# Edits to a nanobody against a Fusobacterium chorismate mutase

The target is a putative chorismate mutase from Fusobacterium, or possibly one domain of it: MDKLEEYRKQMSEIDQKIASLFLTRMDLSIQIGNYKKEKNIPIYQEEREKIVLENIKKLTLKKKEQEYLEDFFLYLMSKSKEVQK

The starting nanobody, numbered sequentially like the target, is: QVKLEESGGGLVQAGGSLRLSCAASERISKLISAAWFRQAPGAEREFVAVIRAILDSPYYADSVKGRFTISRDNAKVTVYLQMNNLKREDTAVYFCAVIEASYDGGEVIFDPYWGQGTQVTVSS

A model of the two together, with the target as the first chain:
Amino acid sequence: MDKLEEYRKQMSEIDQKIASLFLTRMDLSIQIGNYKKEKNIPIYQEEREKIVLENIKKLTLKKKEQEYLEDFFLYLMSKSKEVQK
Amino acid sequence: QVKLEESGGGLVQAGGSLRLSCAASERISKLISAAWFRQAPGAEREFVAVIRAILDSPYYADSVKGRFTISRDNAKVTVYLQMNNLKREDTAVYFCAVIEASYDGGEVIFDPYWGQGTQVTVSS
Repeated sequence: MDKLEEYRKQMSEIDQKIASLFLTRMDLSIQIGNYKKEKNIPIYQEEREKIVLENIKKLTLKKKEQEYLEDFFLYLMSKSKEVQK
Repeated sequence: QVKLEESGGGLVQAGGSLRLSCAASERISKLISAAWFRQAPGAEREFVAVIRAILDSPYYADSVKGRFTISRDNAKVTVYLQMNNLKREDTAVYFCAVIEASYDGGEVIFDPYWGQGTQVTVSS
């Protein structure tokens, strides 16, 4: 079996997990949005987002990976806010 | 708080081997990753190897790939770095690090822990 084919299979399994967790996260974002409307809480909570970002960056000790995680979670948070509207 | 203790460093001739060990003072509730970094005199600390718990998959810096092997023993909460074919450029203080996941107020938080370092000196 070709080594590139093996890597592609591994990546495909990872992509499925990432996509499934993303959709689950979006479902939860919708539930959170409904709760915020009920309690008159603003969608954007800047201090909460900073706490989450600082926590997520601690998943790695490599500075470049911290930057990648921050960019990724900023995107995730952007989509979460979109579905909460 | 988890404390990490490295051992296995020392003086070795070029071409030789060393095995570094890193033991945690207590059981880590959920390991996210374990890593080795190194710092040569006058240099910044640099990445050597990491093993990520979710797939137990190792990753190495290019400078050590093929020569070093990171591994771990869940039963003993110990992380290892097998260093083969050592070169003068490998001389550094080697630090182990782990990232633990735990709960705080019902949320998952991540905490990095560093060891104090162990000296590896490779003579020509």

Every structure here is a model, and every binding outcome is a prediction drawn from the modeled interface rather than a measurement.

1. The round evaluates Y59T+P112L, which is predicted to hurt binding badly. In the starting design, our baseline, the binder's Y59 in CDR2 only grazes target K62, and its P112 in CDR3 grazes target K58 and L61. The variant cannot be placed reliably on the target. Such light contacts hardly explain the loss, though removing a proline may loosen the loop.

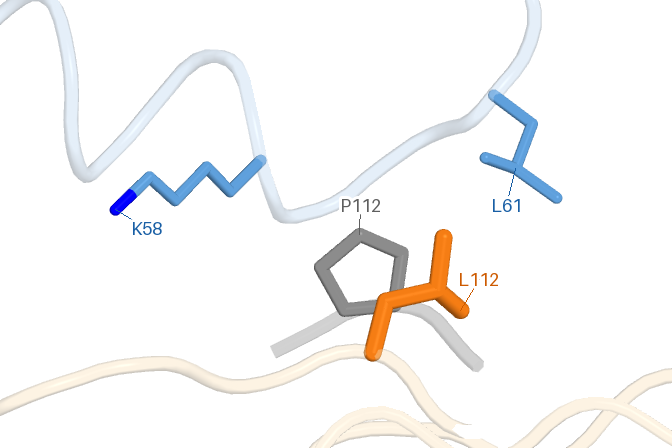
P112L beside target K58 and L61, with the old side chain in gray, the new one in orange and the target's residues in blue. In every panel, a dashed line is a polar contact in that particular model; the discussion ignores those that don't recur across predictions.

2. Should R52Y+E107L be adopted, the target is expected to be held far more weakly. The binder's R52 in CDR2 forms a salt bridge with target E65, and its E107 in CDR3 forms one with target R48. Both replacements are uncharged, and no trustworthy pose emerges. Losing the charge pairs is the likely cause, but we cannot apportion the damage.

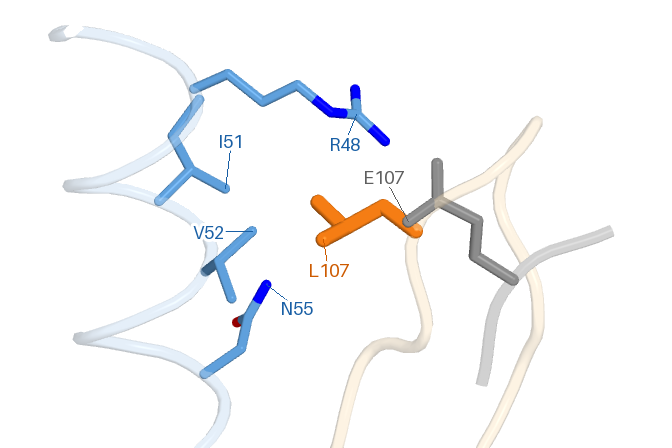
E107L with target R48, I51, V52 and N55.

3. Relative to the baseline, I109N+F110L is predicted to bind worse. In CDR3, I109 just brushes target N55, while F110 makes a backbone hydrogen bond to N55 and lies against the target's N55, K58 and L59. The variant's placement is uncertain. Leucine may cover that helical surface less well than a flat ring, although the polar N109 could also contribute.

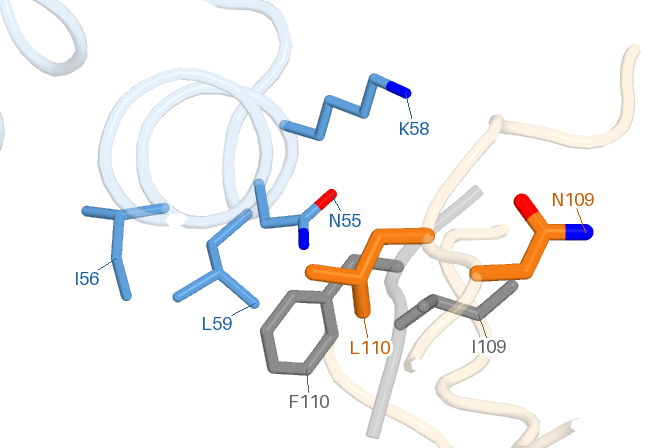
I109N+F110L against target N55, I56, K58 and L59.

4. In terms of predicted binding, S33T+F110L leaves the nanobody far inferior to the baseline. S33 in CDR1 has only a glancing contact with target L59, and threonine adds a methyl group there. Again the model finds no dependable pose. Two losses sharing F110L cast suspicion on that edit without isolating it.

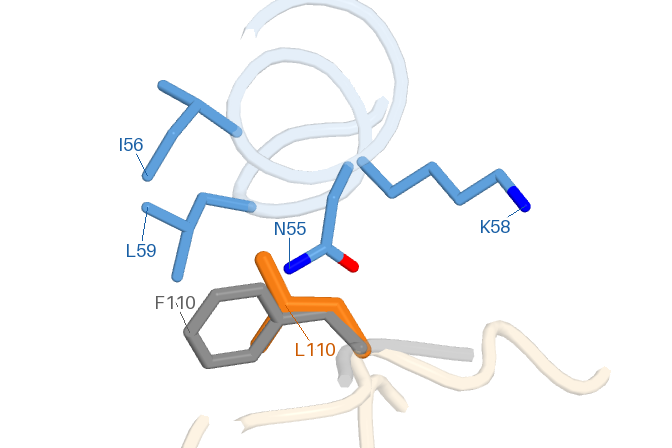
F110L laid onto the earlier design's pose, with target N55, I56, K58 and L59.

5. The variant I99L+E107S is predicted to be strongly destabilizing for binding. The binder's I99 in CDR3 rests against target K58, L59, T60 and L61, where a helix gives way to a loop. Leucine moves the side chain's branch point outward, and serine gives up the salt bridge to target R48. With no reliable pose, either could be responsible.

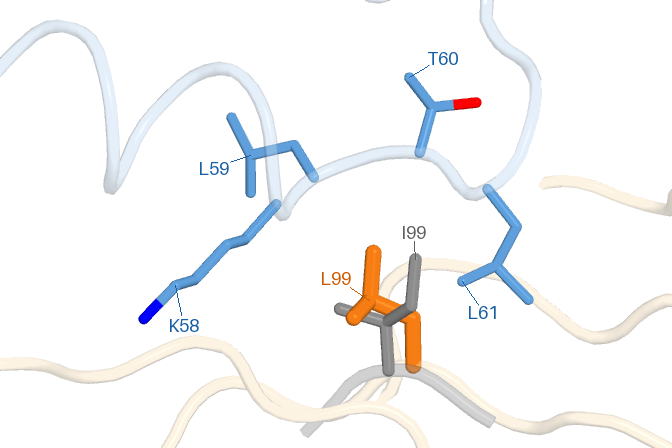
I99L next to target K58, L59, T60 and L61.

6. Next comes I99V+V108I, which helps binding in the model. The shorter V99 keeps target L59 and L61 but lets go of K58 and T60. I108 in CDR3 makes the same backbone hydrogen bond to target N55 that valine did, and the binder's I109 now settles against N55. CDR3 may be seating more comfortably, and both edits enter the baseline.

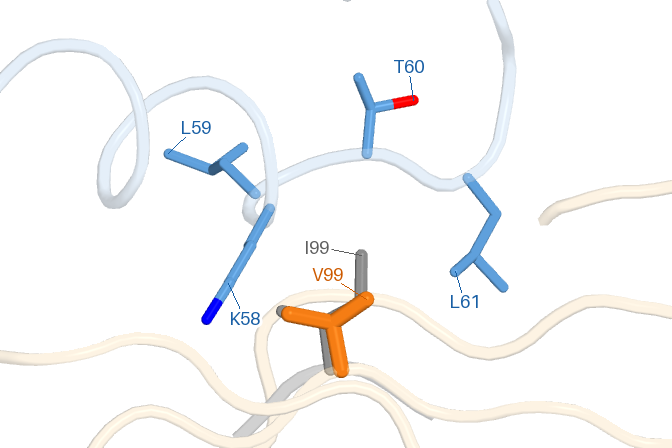
I99V next to target K58, L59, T60 and L61.

7. With R52W+F110L, the expected hold on the target is much weaker. Tryptophan cannot replace the salt bridge to target E65, and leucine removes a ring that in the new baseline reaches target I56 as well as N55, K58 and L59. The model cannot settle on a pose, and either loss is a plausible cause.

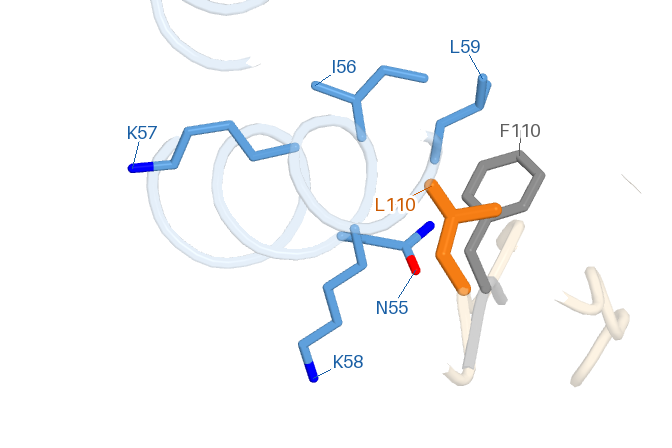
F110L superimposed on the earlier design's pose, with target N55, I56, K58 and L59.

8. Compared with the baseline, E107F is expected to bind worse. The phenylalanine lies against target R48, as aromatic rings often do with arginine, but the salt bridge is gone. Since this edit stands alone, we can infer that R48 is better served by an opposite charge than by nonpolar contact.

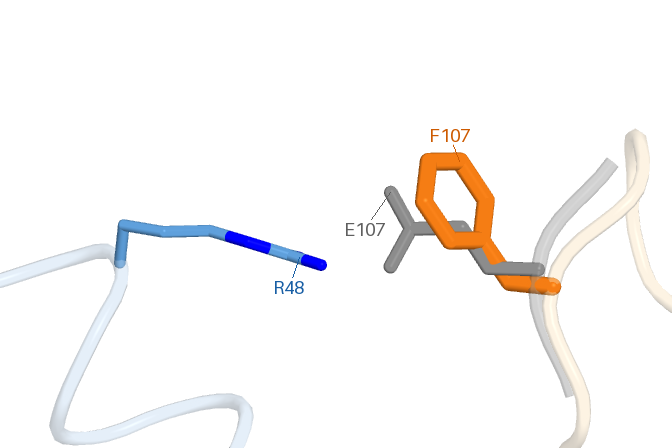
E107F beside target R48.

9. As a binder, V99I+I109N is predicted to be far inferior to the baseline. The restored I99 regains target T60, but N109 slips to a marginal contact with target N55. The binder's F110, though unedited, loses both its backbone hydrogen bond to N55 and its contact with target I56. The pair apparently unseats this stretch of CDR3, at a cost that the regained contact does not repay.

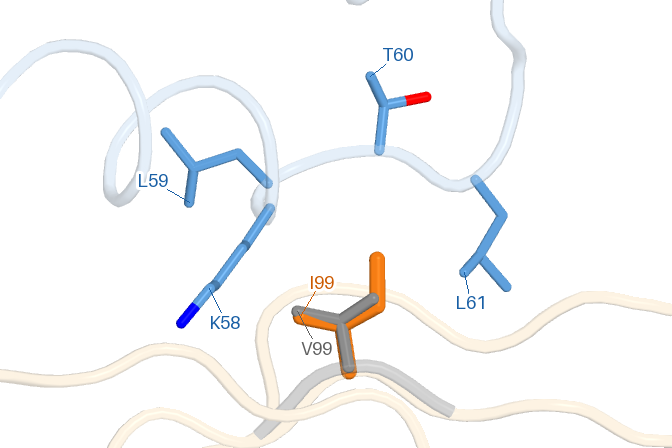
V99I with target K58, L59, T60 and L61.

10. For V99F+F110N, the computed verdict is severe destabilization of binding. A bulky ring replaces the valine that fits against target L59 and L61, while a small polar amide replaces the ring on the target helix. No credible pose results, so crowding at one site and lost packing at the other remain inferences.

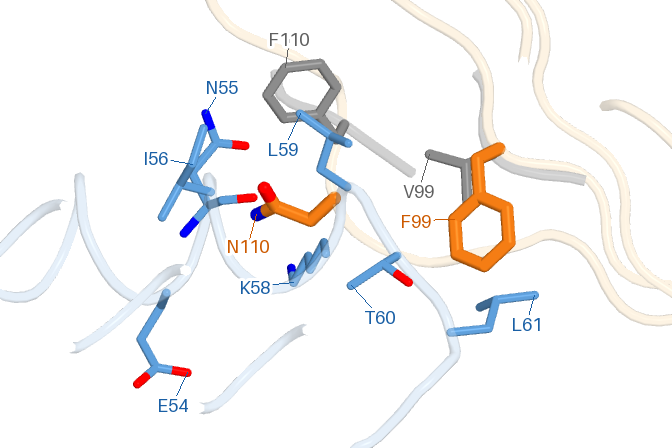
V99F+F110N laid onto the earlier design's pose, with target N55, I56, K58, L59, T60 and L61.

11. Here we evaluate I108V, which is predicted to neither help nor hurt binding. Either residue hydrogen-bonds to target N55 through its backbone, which needs no particular side chain. Because this undoes half of round 6 at no apparent cost, that gain most likely belongs to I99V. The baseline keeps I108.

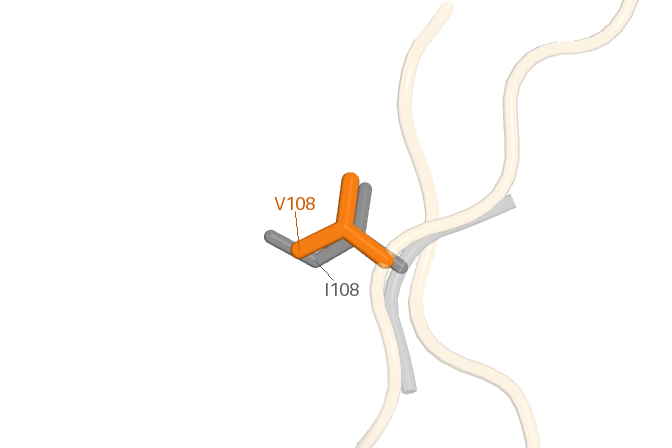
I108V, with no target residue near enough to draw.

12. Should E107G be adopted, the modeled grip on the target becomes far weaker. Glycine removes the salt bridge to target R48, and the variant has no dependable pose. The loss exceeds that with phenylalanine, perhaps because glycine leaves nothing to touch the arginine and also makes CDR3 more flexible.

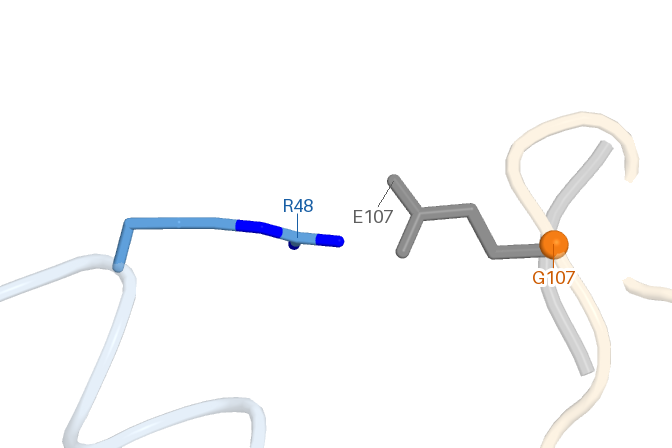
E107G beside target R48.

13. Against the baseline, R52M+F110I is predicted to bind much worse. Methionine has some of arginine's length but no charge to offer target E65, and isoleucine lacks the broad face that F110 presents to the target helix. The pose is unreliable, so we cannot separate the two effects.

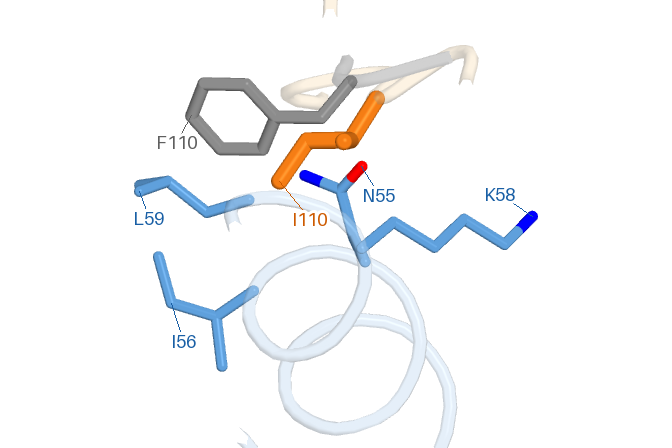
F110I superimposed on the earlier design's pose, with target N55, I56, K58 and L59.

14. In computed binding, V99M+F110S falls far below the baseline. Methionine puts a longer, flexible chain where compact valine meets target L59 and L61, and serine is too small to cover the surface under F110. No convincing pose is found. So far, every variant without a ring at binder position 110 has lost, though always with a second edit present.

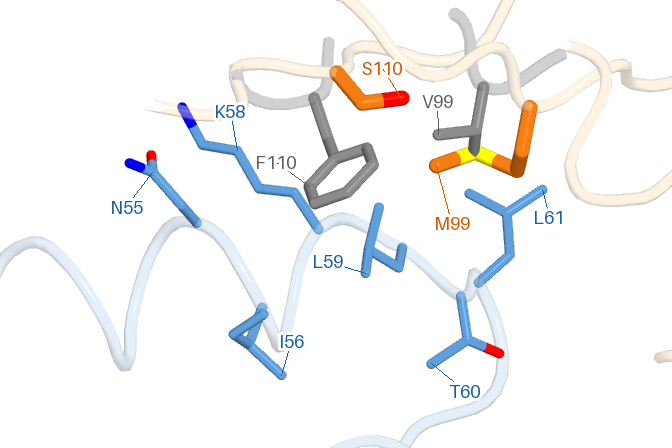
V99M+F110S with target N55, I56, K58, L59, T60 and L61.

15. The variant S33E is predicted to be stabilizing for binding. Where serine only skimmed target L59, glutamate reaches the target's loop, lying against T60 and hydrogen-bonding to both T60 and the backbone of L61. The binder's A97 also comes into contact with L61. These gains seem to outweigh having the like charge of target E65 nearby, and E33 joins the baseline.

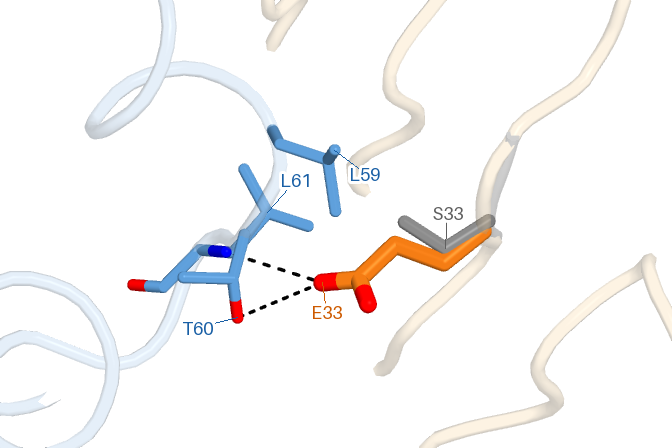
S33E with target L59, T60 and L61.

16. The round tests E33Q+V99Y, which hurts predicted binding severely. Glutamine keeps the reach of E33 but is a weaker hydrogen-bond acceptor for the target's T60 and L61, and tyrosine brings a large ring to valine's place against L59 and L61. No reliable pose emerges. Crowding would fit the other enlargements of V99, but glutamine may share the blame.

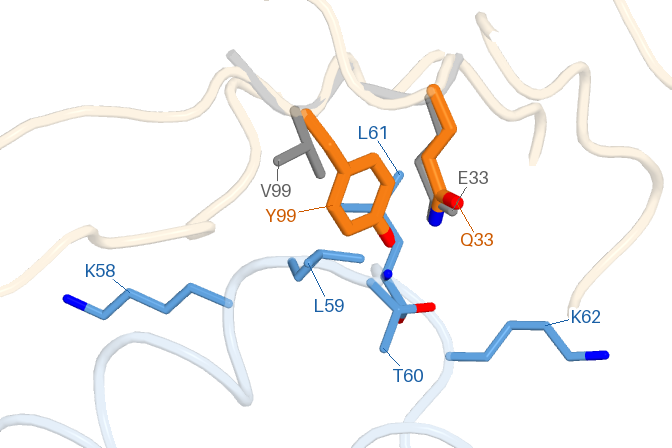
E33Q+V99Y laid onto the earlier design's pose, with target K58, L59, T60, L61 and K62.

17. If I108F is adopted, the target is expected to be held more weakly. The backbone hydrogen bond to target N55 survives, so the contacts do not explain the drop. Possibly CDR3 keeps its shape better with a beta-branched residue here, as valine and isoleucine both are.

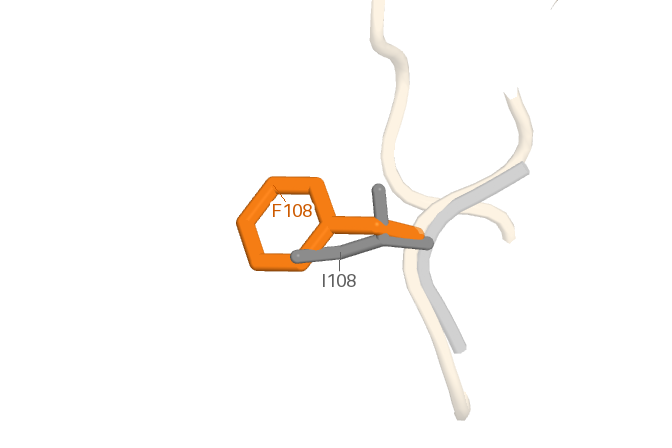
I108F, with no target residue within drawing range.

18. Relative to the baseline, Y59E+F110Y is predicted to bind better. The binder's E59 turns a faint contact with target K62 into a salt bridge, although it too lies near target E65. Y110 keeps the backbone hydrogen bond to target N55 and the packing against N55, K58 and L59, giving up I56. The new charge pair is an appealing explanation, but neither edit is tested alone. Both are carried forward.

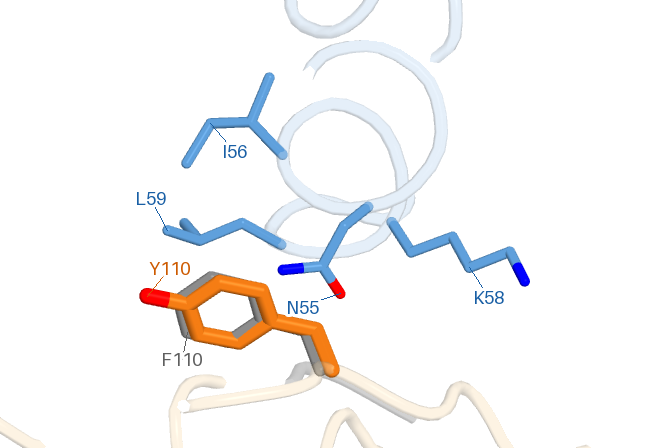
F110Y against target N55, I56, K58 and L59.

The best design overall carries S33E+Y59E+I99V+V108I+F110Y. It has a confidently modeled interface and is predicted to bind far better than the start: QVKLEESGGGLVQAGGSLRLSCAASERISKLIEAAWFRQAPGAEREFVAVIRAILDSPEYADSVKGRFTISRDNAKVTVYLQMNNLKREDTAVYFCAVVEASYDGGEIIYDPYWGQGTQVTVSS

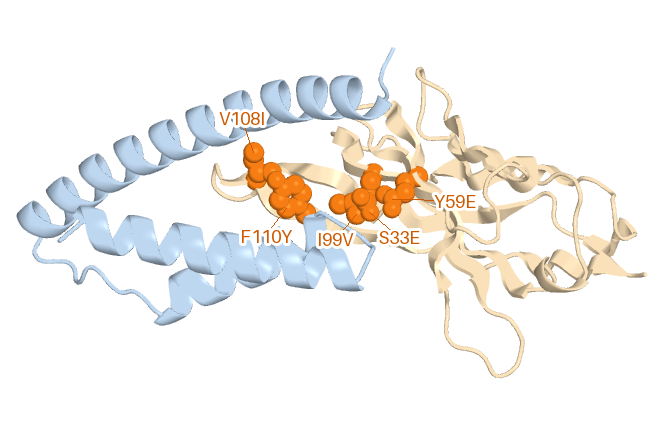
The final complex, with the target in pale blue, the binder in pale orange and the side chains that differ from the start as orange spheres.

The predictions favor a close nonpolar fit around the target's L59 and L61. The binder's I32 meets L59, its F37, A97 and W114 meet L61, and position 99 touches both, with compact valine the preferred residue. Along the target helix, they favor an aromatic ring at binder position 110, covering N55, K58 and L59, while the backbone at 108 and 110 hydrogen-bonds to N55. Valine or isoleucine serves at 108, and the best design keeps I109 and P112.

Around this core, the models favor matched polar partners: binder E107 for target R48, binder R52 for target E65, and binder E33 for the target's T60 and the L61 backbone. Binder E59 for target K62 belongs here too, though its benefit is seen only together with Y110.

The clearest things to avoid are losing the acid at binder position 107 and putting phenylalanine at 108, each of which lowers predicted binding alone. On evidence from paired edits only, the predictions also disfavor larger residues at 99, nonaromatic ones at 110, uncharged ones at 52 and asparagine at 109.